# How mutations shape a minibinder against a VRR-NUC domain protein

The target is a VRR-NUC domain-containing protein from Bacillota, and the sequence used here may be one domain of it. The site combines exposed helical surfaces with a neighbouring strand, offering hydrophobic, polar and charged groups to a helical minibinder of 75 residues.

Target sequence: MEYERDVEKYLKERIEAKGGLCWKFTSPGMQGVPDRWCTLYGIQFFVELKRDSGRLSKVQKYQIQQLQHQNVPVFVIWNKEMVDRMMCALRFRREV

Starting binder sequence: DPFAELEKLRGLLSEDTLQKIGIALIQAAANKEAEPAYKKVEEAIKEAVKDESKIPKLMEAKNELKKAYQKALSQ

Backbone model:
């Protein structure tokens, strides 16, 4: 429980420290959307934070697939190391 | 570390292309079914660092990794 809040806080802090946005995302009437909408370094992406030890639901997989088909990246993240690696991948584009 | 190796290609590949390769690696890292394709990209990066004529092969490996990950999501 505290671990999950720590990862969520870390994600938001890392993105914001580099001038990005990390907003809670909801879509009324649509299930399985990712937890966070983000932007950084000229790209928009979503983050799904794992809150349970369970797998992605069928509806979550569907929504991620739809976003991927539109070239919108979605990252599934459950620890701080994955946040750091995500930041490394995003940083290849020069800071704007 | 594939990201350190990928950084060495910064003069040969656009920043957008480098970012896309990095994103594909991170997205697939959590998926064991994509691991063979992930390892192929790792090796293709090392080969392209040694020999820039291998860059098209790296791009093929990256596209295969994306397809493997997207297929896993459709199941």
């Amino acid at each position: 429980m505290e671990y999950e809040r720590d990862v969520e806080k870390y994600l938001k802090e890392r993105i914001e420290a580099k001038g990005g946005l990390c907003w809670k995302f909801t879509s009324p009437g649509m299930q399985g959307v990712p937890d966070r909408w983000c932007t950084l370094y000229g790209i928009q992406f979503f983050v799904e934070l794992k809150r349970d030890s369970g797998r992605l639901s069928k509806v979550q997989k569907y929504q991620i697939q739809q976003l991927q088909h539109q070239n919108v990246p979605v990252f599934v993240i459950w620890n701080k190391e994955m946040v750091d690696r995500m930041m490394c991948a995003l940083r290849f584009r020069r800071e704007v | 570390d594939p990201f350190a190796e990928l950084e060495k290609l910064r003069g040969l590949l656009s920043e957008d292309t480098l970012q896309k390769i990095g994103i594909a690696l991170i997205q697939a890292a959590a998926n064991k079914e994509a691991e063979p394709a992930y390892k192929k990209v790792e090796e293709a990066i090392k080969e392209a660092v040694k020999d820039e004529s291998k860059i098209p092969k790296l791009m093929e490996a990256k596209n295969e990794l994306k397809k493997a990950y997207q297929k896993a999501l459709s199941q």

Nothing here is measured in a binding experiment: structures and outcomes alike are computed predictions. Each trial mutates the incumbent, meaning the best binder so far, and the variant is ranked against it.

## Trial 1: p.Gln19Pro

Q: What does p.Gln19Pro do in the binder's second helix?

A: It gives a predicted loss, and the starting design stays. Binder Gln19 hydrogen-bonds to the backbone of target Leu90 and rests against target Arg93. Proline touches target Phe92 and Arg93 without that bond, while binder Glu15 loses contact with Arg93. Proline lacks a backbone amide hydrogen and may also disturb the helix.

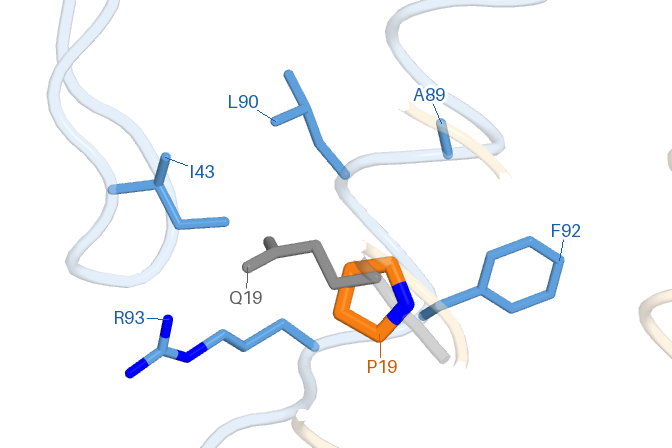
The p.Gln19Pro mutation, with the old side chain gray, the new one orange and target residues, including Leu90, Phe92 and Arg93, blue. In every panel, a dashed line is a polar contact in that particular model; only those that persist from model to model count as bonds in the text.

## Trial 2: p.Glu15Asp + p.Ala30Gly

Q: How does p.Glu15Asp + p.Ala30Gly, in helix 2 and the following loop, compare?

A: The pair brings a predicted gain and is carried forward. Binder Glu15 touches target Phe92 and Arg93, whereas the shorter aspartate keeps only Arg93. Binder Ala30 lies against target Trp78, while glycine merely grazes it and Ser53. Elsewhere, binder Arg10, Asp16 and Leu73 settle against target Phe92, Arg93 and Gln65, respectively. That adjustment may explain the gain, but neither mutation can be credited alone.

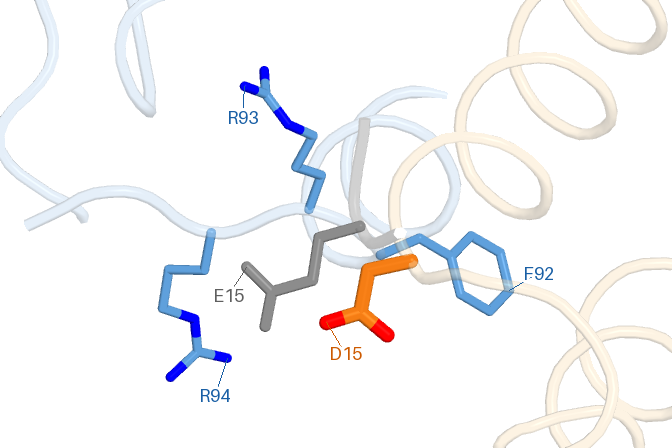
The p.Glu15Asp mutation beside target Phe92, Arg93 and Arg94.

## Trial 3: p.Asp16Gln

Q: What follows when p.Asp16Gln removes a charge from helix 2?

A: A loss is predicted, so aspartate stays. Binder Asp16 forms a salt bridge with target Arg93, whereas glutamine finds no lasting contact with the target. Pairing a negative side chain with this arginine appears to matter.

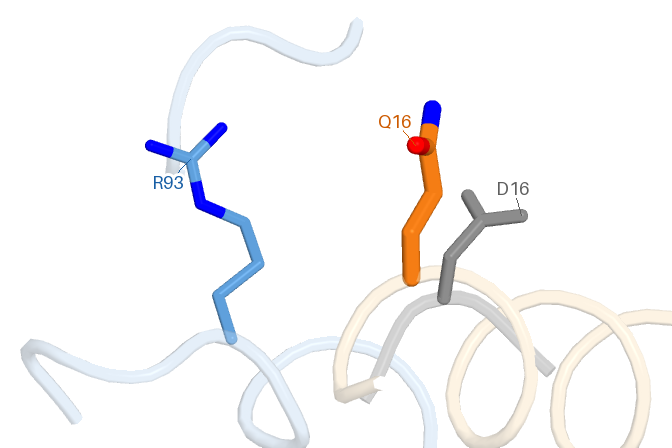
The p.Asp16Gln mutation with target Arg93.

## Trial 4: p.Ala29Tyr

Q: What is the effect of p.Ala29Tyr in the loop after helix 2?

A: The prediction is essentially unchanged, and alanine is kept. Binder Ala29 only brushes target Trp78 and Met82, while tyrosine lies against Met82. Aromatic rings often pair well with methionine, but this added contact brings no evident benefit.

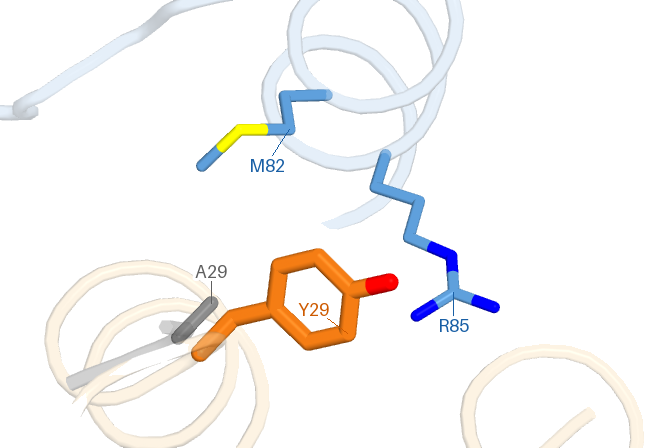
The p.Ala29Tyr mutation near target Met82 and Arg85.

## Trial 5: p.Gly22Ile + p.Leu73Tyr

Q: How does the binder respond to p.Gly22Ile + p.Leu73Tyr, in helices 2 and 4?

A: The predicted loss is large, and both mutations are dropped. In the incumbent, Gly22 skims target Ala89, and Leu73 nestles against target Lys61, Ile64 and Gln65. The variant cannot be placed reliably on the target, so its contacts are unknown. Either larger side chain could crowd the interface, and the trial does not separate them.

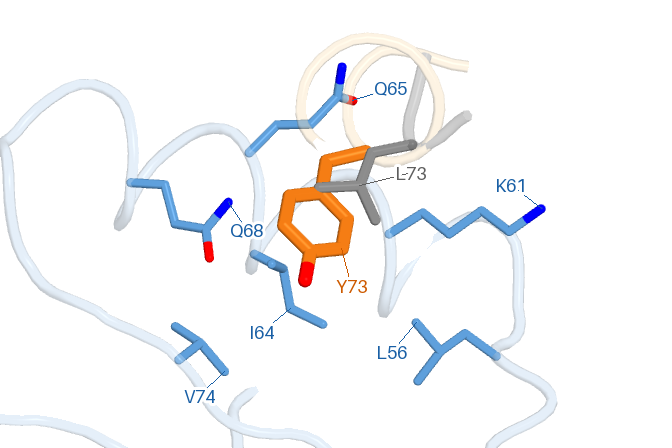
The p.Leu73Tyr mutation, with the variant laid onto the incumbent's pose, near target Lys61, Ile64 and Gln65.

## Trial 6: p.Gln19Val

Q: What happens with p.Gln19Val in helix 2?

A: This is a predicted gain, and the variant becomes the incumbent. Glutamine's hydrogen bonds to the backbone of target Leu90 and Arg93 give way to valine's packing against Phe92 and Arg93. Binder Gln27 gains a hydrogen bond to the backbone of target Val74, although binder Asp15 and Asp16 lose their packing with Arg93. A compact side chain may let the helix seat better along its length.

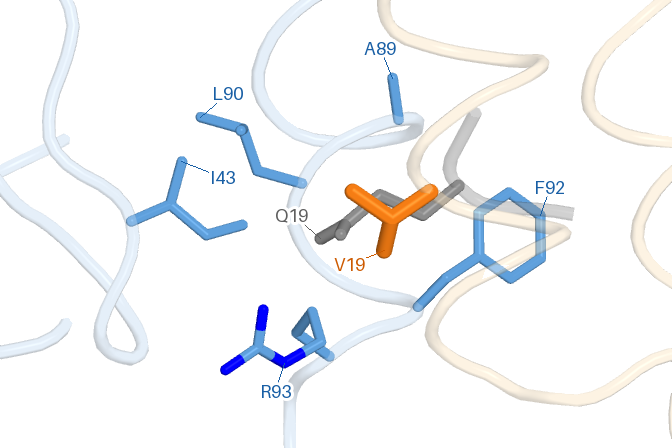
The p.Gln19Val mutation among target Leu90, Phe92 and Arg93.

## Trial 7: p.Glu7Met

Q: How does p.Glu7Met fare in helix 1?

A: It produces a large predicted loss and is discarded. Binder Glu7 makes only glancing contact with target Arg91 and Phe92, while methionine leans on Phe92. The contacts alone do not explain the result, though the lost negative charge may have complemented this arginine-rich stretch of the target.

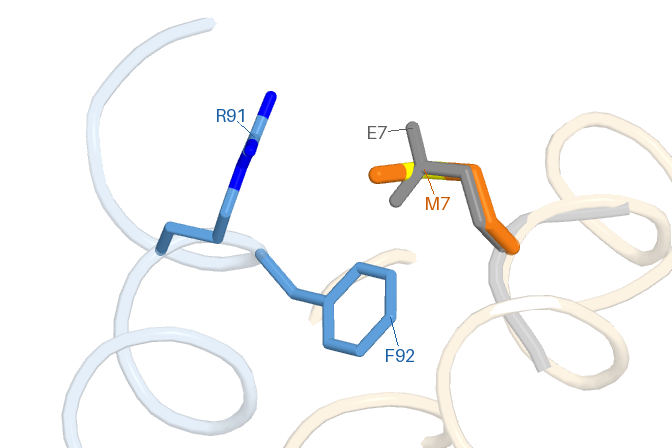
The p.Glu7Met mutation next to target Arg91 and Phe92.

## Trial 8: p.Ile26Gly

Q: What comes of removing a helix 2 side chain with p.Ile26Gly?

A: A predicted gain makes this the new incumbent. Binder Ile26 presses against target Phe75, Arg85 and Met86, whereas glycine hardly reaches Phe75. However, binder Val19 and Ile23 now meet target Leu90, and binder Gln70 hydrogen-bonds to target Gln68. Binder Arg10 and Asp15 lose contact with target Phe92, as does binder Leu73 with target Lys61. The bulky isoleucine may have been holding the surfaces apart.

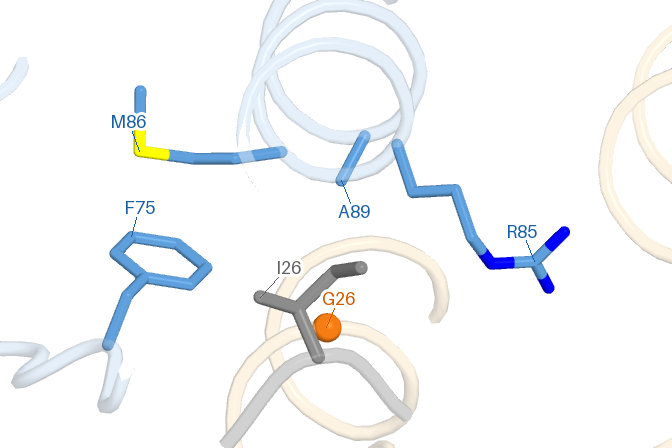
The p.Ile26Gly mutation facing target Phe75, Arg85, Met86 and Ala89.

## Trial 9: p.Val19Asn

Q: Where does the polar substitution p.Val19Asn rank?

A: It comes out about level, so valine remains. Binder Val19 contacts target Leu90, Phe92 and Arg93, of which asparagine keeps only Arg93. The backbone of binder Phe3 gains a hydrogen bond to target Arg91, while binder Ile23 leaves target Phe75. These changes may offset each other, and compactness may count for more than hydrophobicity here.

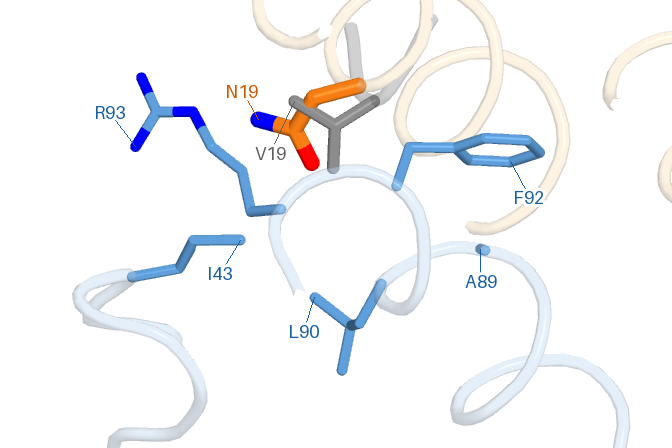
The p.Val19Asn mutation with target Leu90, Phe92 and Arg93.

## Trial 10: p.Gln70Met

Q: What does p.Gln70Met change in helix 4?

A: The result is a predicted loss, leaving the incumbent in place. Binder Gln70 hydrogen-bonds to target Gln68 and, through its own backbone, to target Gln65. Methionine touches both and reaches target His69, but the bonds disappear. This polar patch seems to prefer a hydrogen-bonding partner to a nonpolar one.

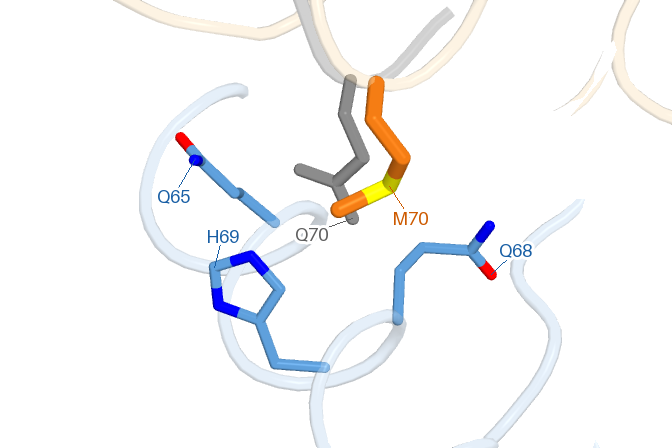
The p.Gln70Met mutation beside target Gln65, Gln68 and His69.

## Trial 11: p.Glu7Asp + p.Gln27Met

Q: What is the outcome of p.Glu7Asp + p.Gln27Met, in helices 1 and 2?

A: Together they give a predicted loss, and neither is kept. Binder position 7 touches target Phe92 with either acid. Methionine at binder position 27 retains contact with target Pro73 and Phe75, but gives up glutamine's hydrogen bonds to target Gln68 and the Val74 backbone. Those bonds are a plausible cause, although the aspartate could also contribute.

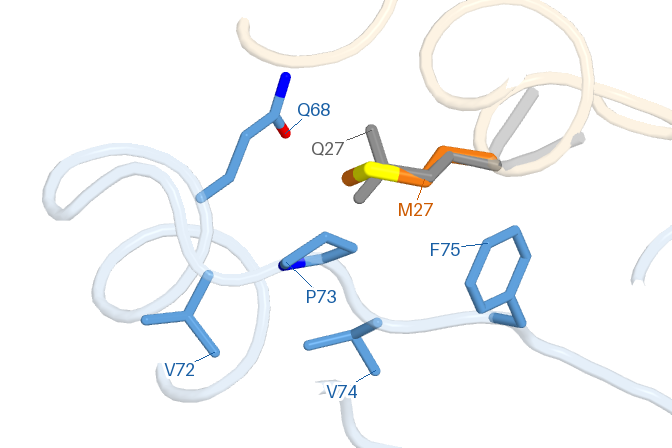
The p.Gln27Met mutation near target Gln68, Pro73, Val74 and Phe75.

## Trial 12: p.Ala72Trp

Q: How does p.Ala72Trp in helix 4 affect the design?

A: The variant shows a predicted loss and is set aside. Binder Ala72 just grazes target Lys61, whereas tryptophan reaches target Val76. Binder Tyr69 gains a hydrogen bond to the backbone of target Val74, but binder Val19, Gln27 and Tyr69 lose packing with target Leu90, Pro73 and Gln68, respectively. Accommodating the large ring may shift the binder unfavorably.

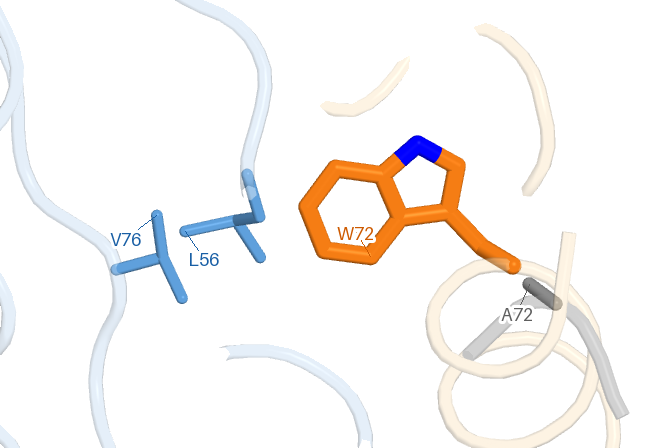
The p.Ala72Trp mutation with target Leu56 and Val76.

## Trial 13: p.Phe3Tyr + p.Glu7Val

Q: What happens when helix 1 carries p.Phe3Tyr + p.Glu7Val?

A: A loss is predicted, and the incumbent stands. Binder Phe3 covers target Arg85, Cys88 and Ala89, while tyrosine keeps only Cys88 and Ala89. Valine touches target Phe92 as glutamate does, and binder Val19 loses target Leu90. The added hydroxyl, the missing charge or both could be responsible.

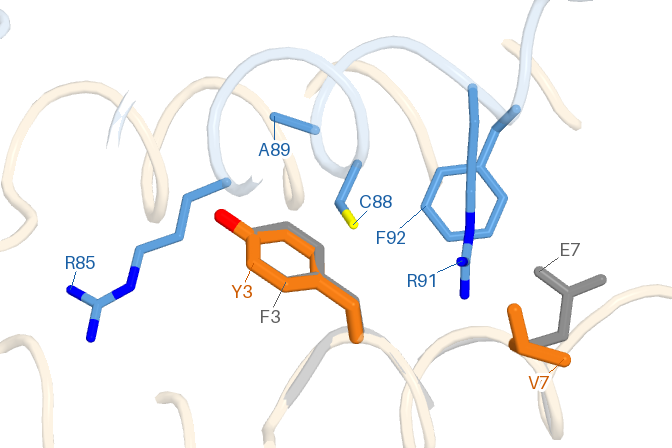
The p.Phe3Tyr + p.Glu7Val mutations along target Arg85, Cys88, Ala89, Arg91 and Phe92.

## Trial 14: p.Gly26Ala

Q: What does adding a methyl group with p.Gly26Ala do?

A: It yields a predicted gain and is carried forward. Glycine's faint contact with target Phe75 gives way to alanine resting against target Arg85, which binder Ala29 now also meets. Some packing is lost, including that of binder Ile23 with target Leu90. Alanine favors a helix more than glycine does, so it may steady helix 2 without isoleucine's bulk.

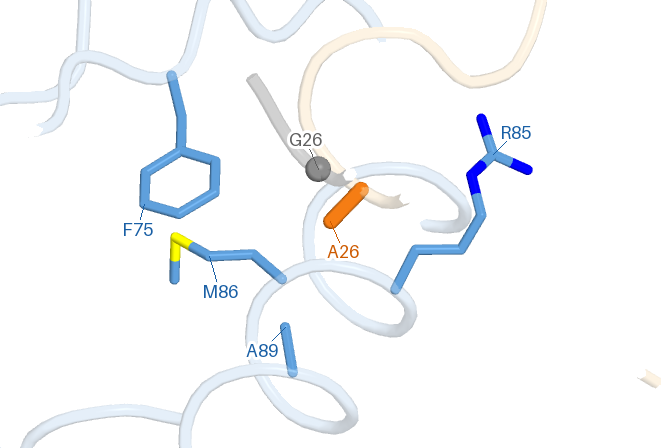
The p.Gly26Ala mutation facing target Phe75, Arg85, Met86 and Ala89.

## Trial 15: p.Ile23Tyr

Q: How does p.Ile23Tyr fare within helix 2?

A: A large predicted loss rules it out. Binder Ile23 sits against target Pro73 and Phe75, and tyrosine extends that contact to Ala89 and Leu90. Meanwhile, binder Val19 loses target Leu90, and binder Gln27 loses its hydrogen bond to target Gln68. The ring appears to gain its contacts at its neighbours' expense.

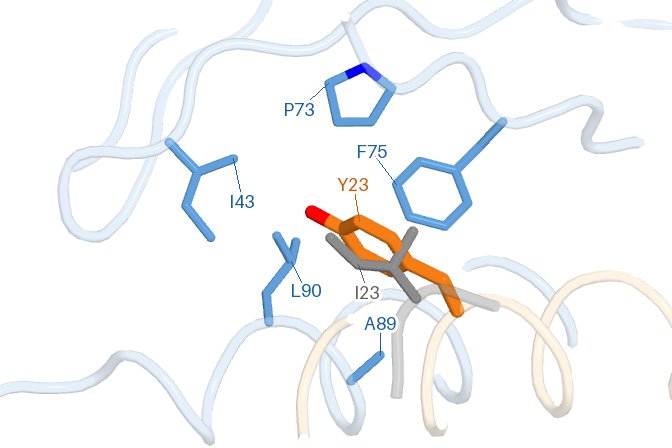
The p.Ile23Tyr mutation among target Pro73, Phe75, Ala89 and Leu90.

## Trial 16: p.Arg10Leu

Q: What follows from p.Arg10Leu in the loop after helix 1?

A: Arginine stays, because the predicted loss is large. Binder Arg10 lies against target Phe92, while the leucine variant has no dependable placement from which to read contacts. Arginine's reach, or the attraction between its positive charge and an aromatic ring, may be what leucine cannot replace.

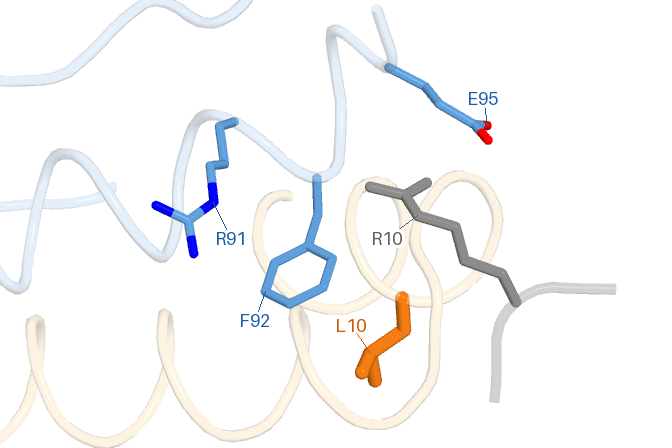
The p.Arg10Leu variant laid onto the incumbent's pose, with target Arg91, Phe92 and Glu95.

## Trial 17: p.Ile23His

Q: Where does p.Ile23His in helix 2 leave the design?

A: It brings a predicted loss, so isoleucine is retained. Histidine keeps the contact with target Phe75, loses Pro73 and hydrogen-bonds to the Val74 backbone. Binder Gln27 gives up its bonds to target Val74 and Gln68, bonding instead to the backbone of target Val76. As with tyrosine, a ring here seems to displace a useful neighbouring interaction.

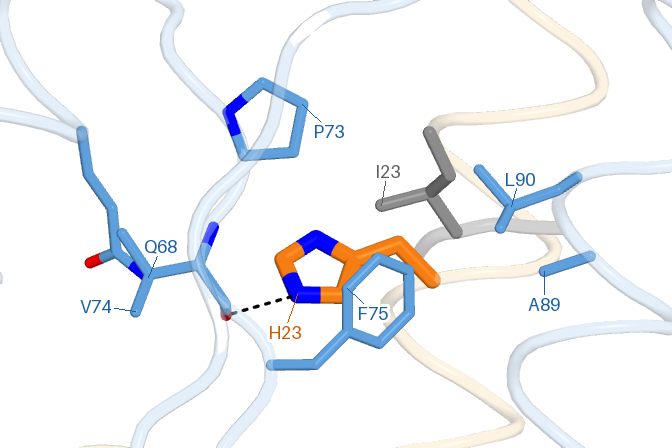
The p.Ile23His mutation near target Gln68, Pro73, Val74 and Phe75.

## Trial 18: p.Val19Ile

Q: What is the effect of one extra carbon, through p.Val19Ile?

A: The outcome is a predicted loss, and valine is kept. Both side chains touch target Leu90 and Phe92, but isoleucine trades target Arg93 for Ile43. Binder Phe3 also gains contact with target Arg85. Given that valine outranks glutamine and ties with asparagine, space here is probably limited.

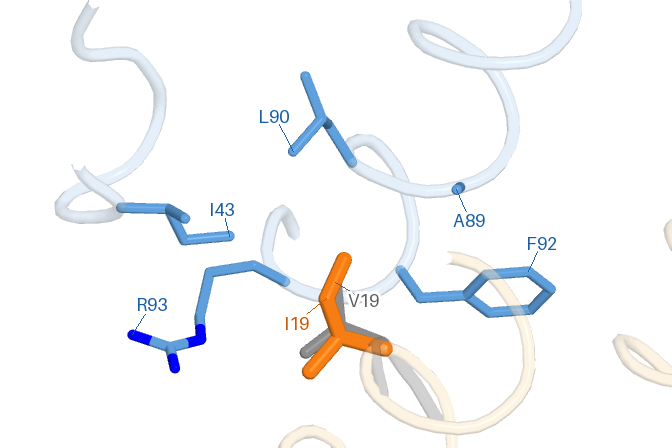
The p.Val19Ile mutation beside target Ile43, Leu90, Phe92 and Arg93.

## The resulting design

The best design overall comes from trial 14 and differs from the start by p.Glu15Asp + p.Gln19Val + p.Ile26Ala + p.Ala30Gly. Its predicted gain over the start is large, and its interface is modelled with confidence.

Final binder sequence: DPFAELEKLRGLLSDDTLVKIGIALAQAAGNKEAEPAYKKVEEAIKEAVKDESKIPKLMEAKNELKKAYQKALSQ

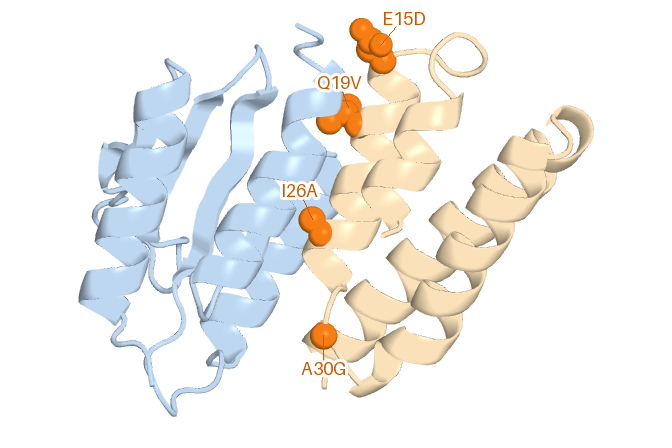
The whole final complex, with the target pale blue, the binder pale orange and side chains that differ from the start as orange spheres.

## What this target wants from a binder

The predictions favor surrounding target Phe92 with binder Leu6, Glu7, Arg10, Leu18 and Val19, while binder Phe3 covers target Cys88 and Ala89. They also favor keeping the binder's charges here: glutamate at 7, arginine at 10 and aspartate at 16, which pairs with target Arg93.

Along binder helix 2, fit appears to matter more than added contact. Position 19 does best with compact valine or asparagine, position 23 with isoleucine against target Pro73 and Phe75, and position 26 with alanine. Glutamines at binder positions 27 and 70 supply hydrogen bonds to target Gln68, with Gln27 also bonding to the backbone of target Val74.

The predictions disfavor proline or isoleucine at binder position 19, rings at 23, bulk at 26 or 72, and nonpolar replacements at 7, 10 or 70.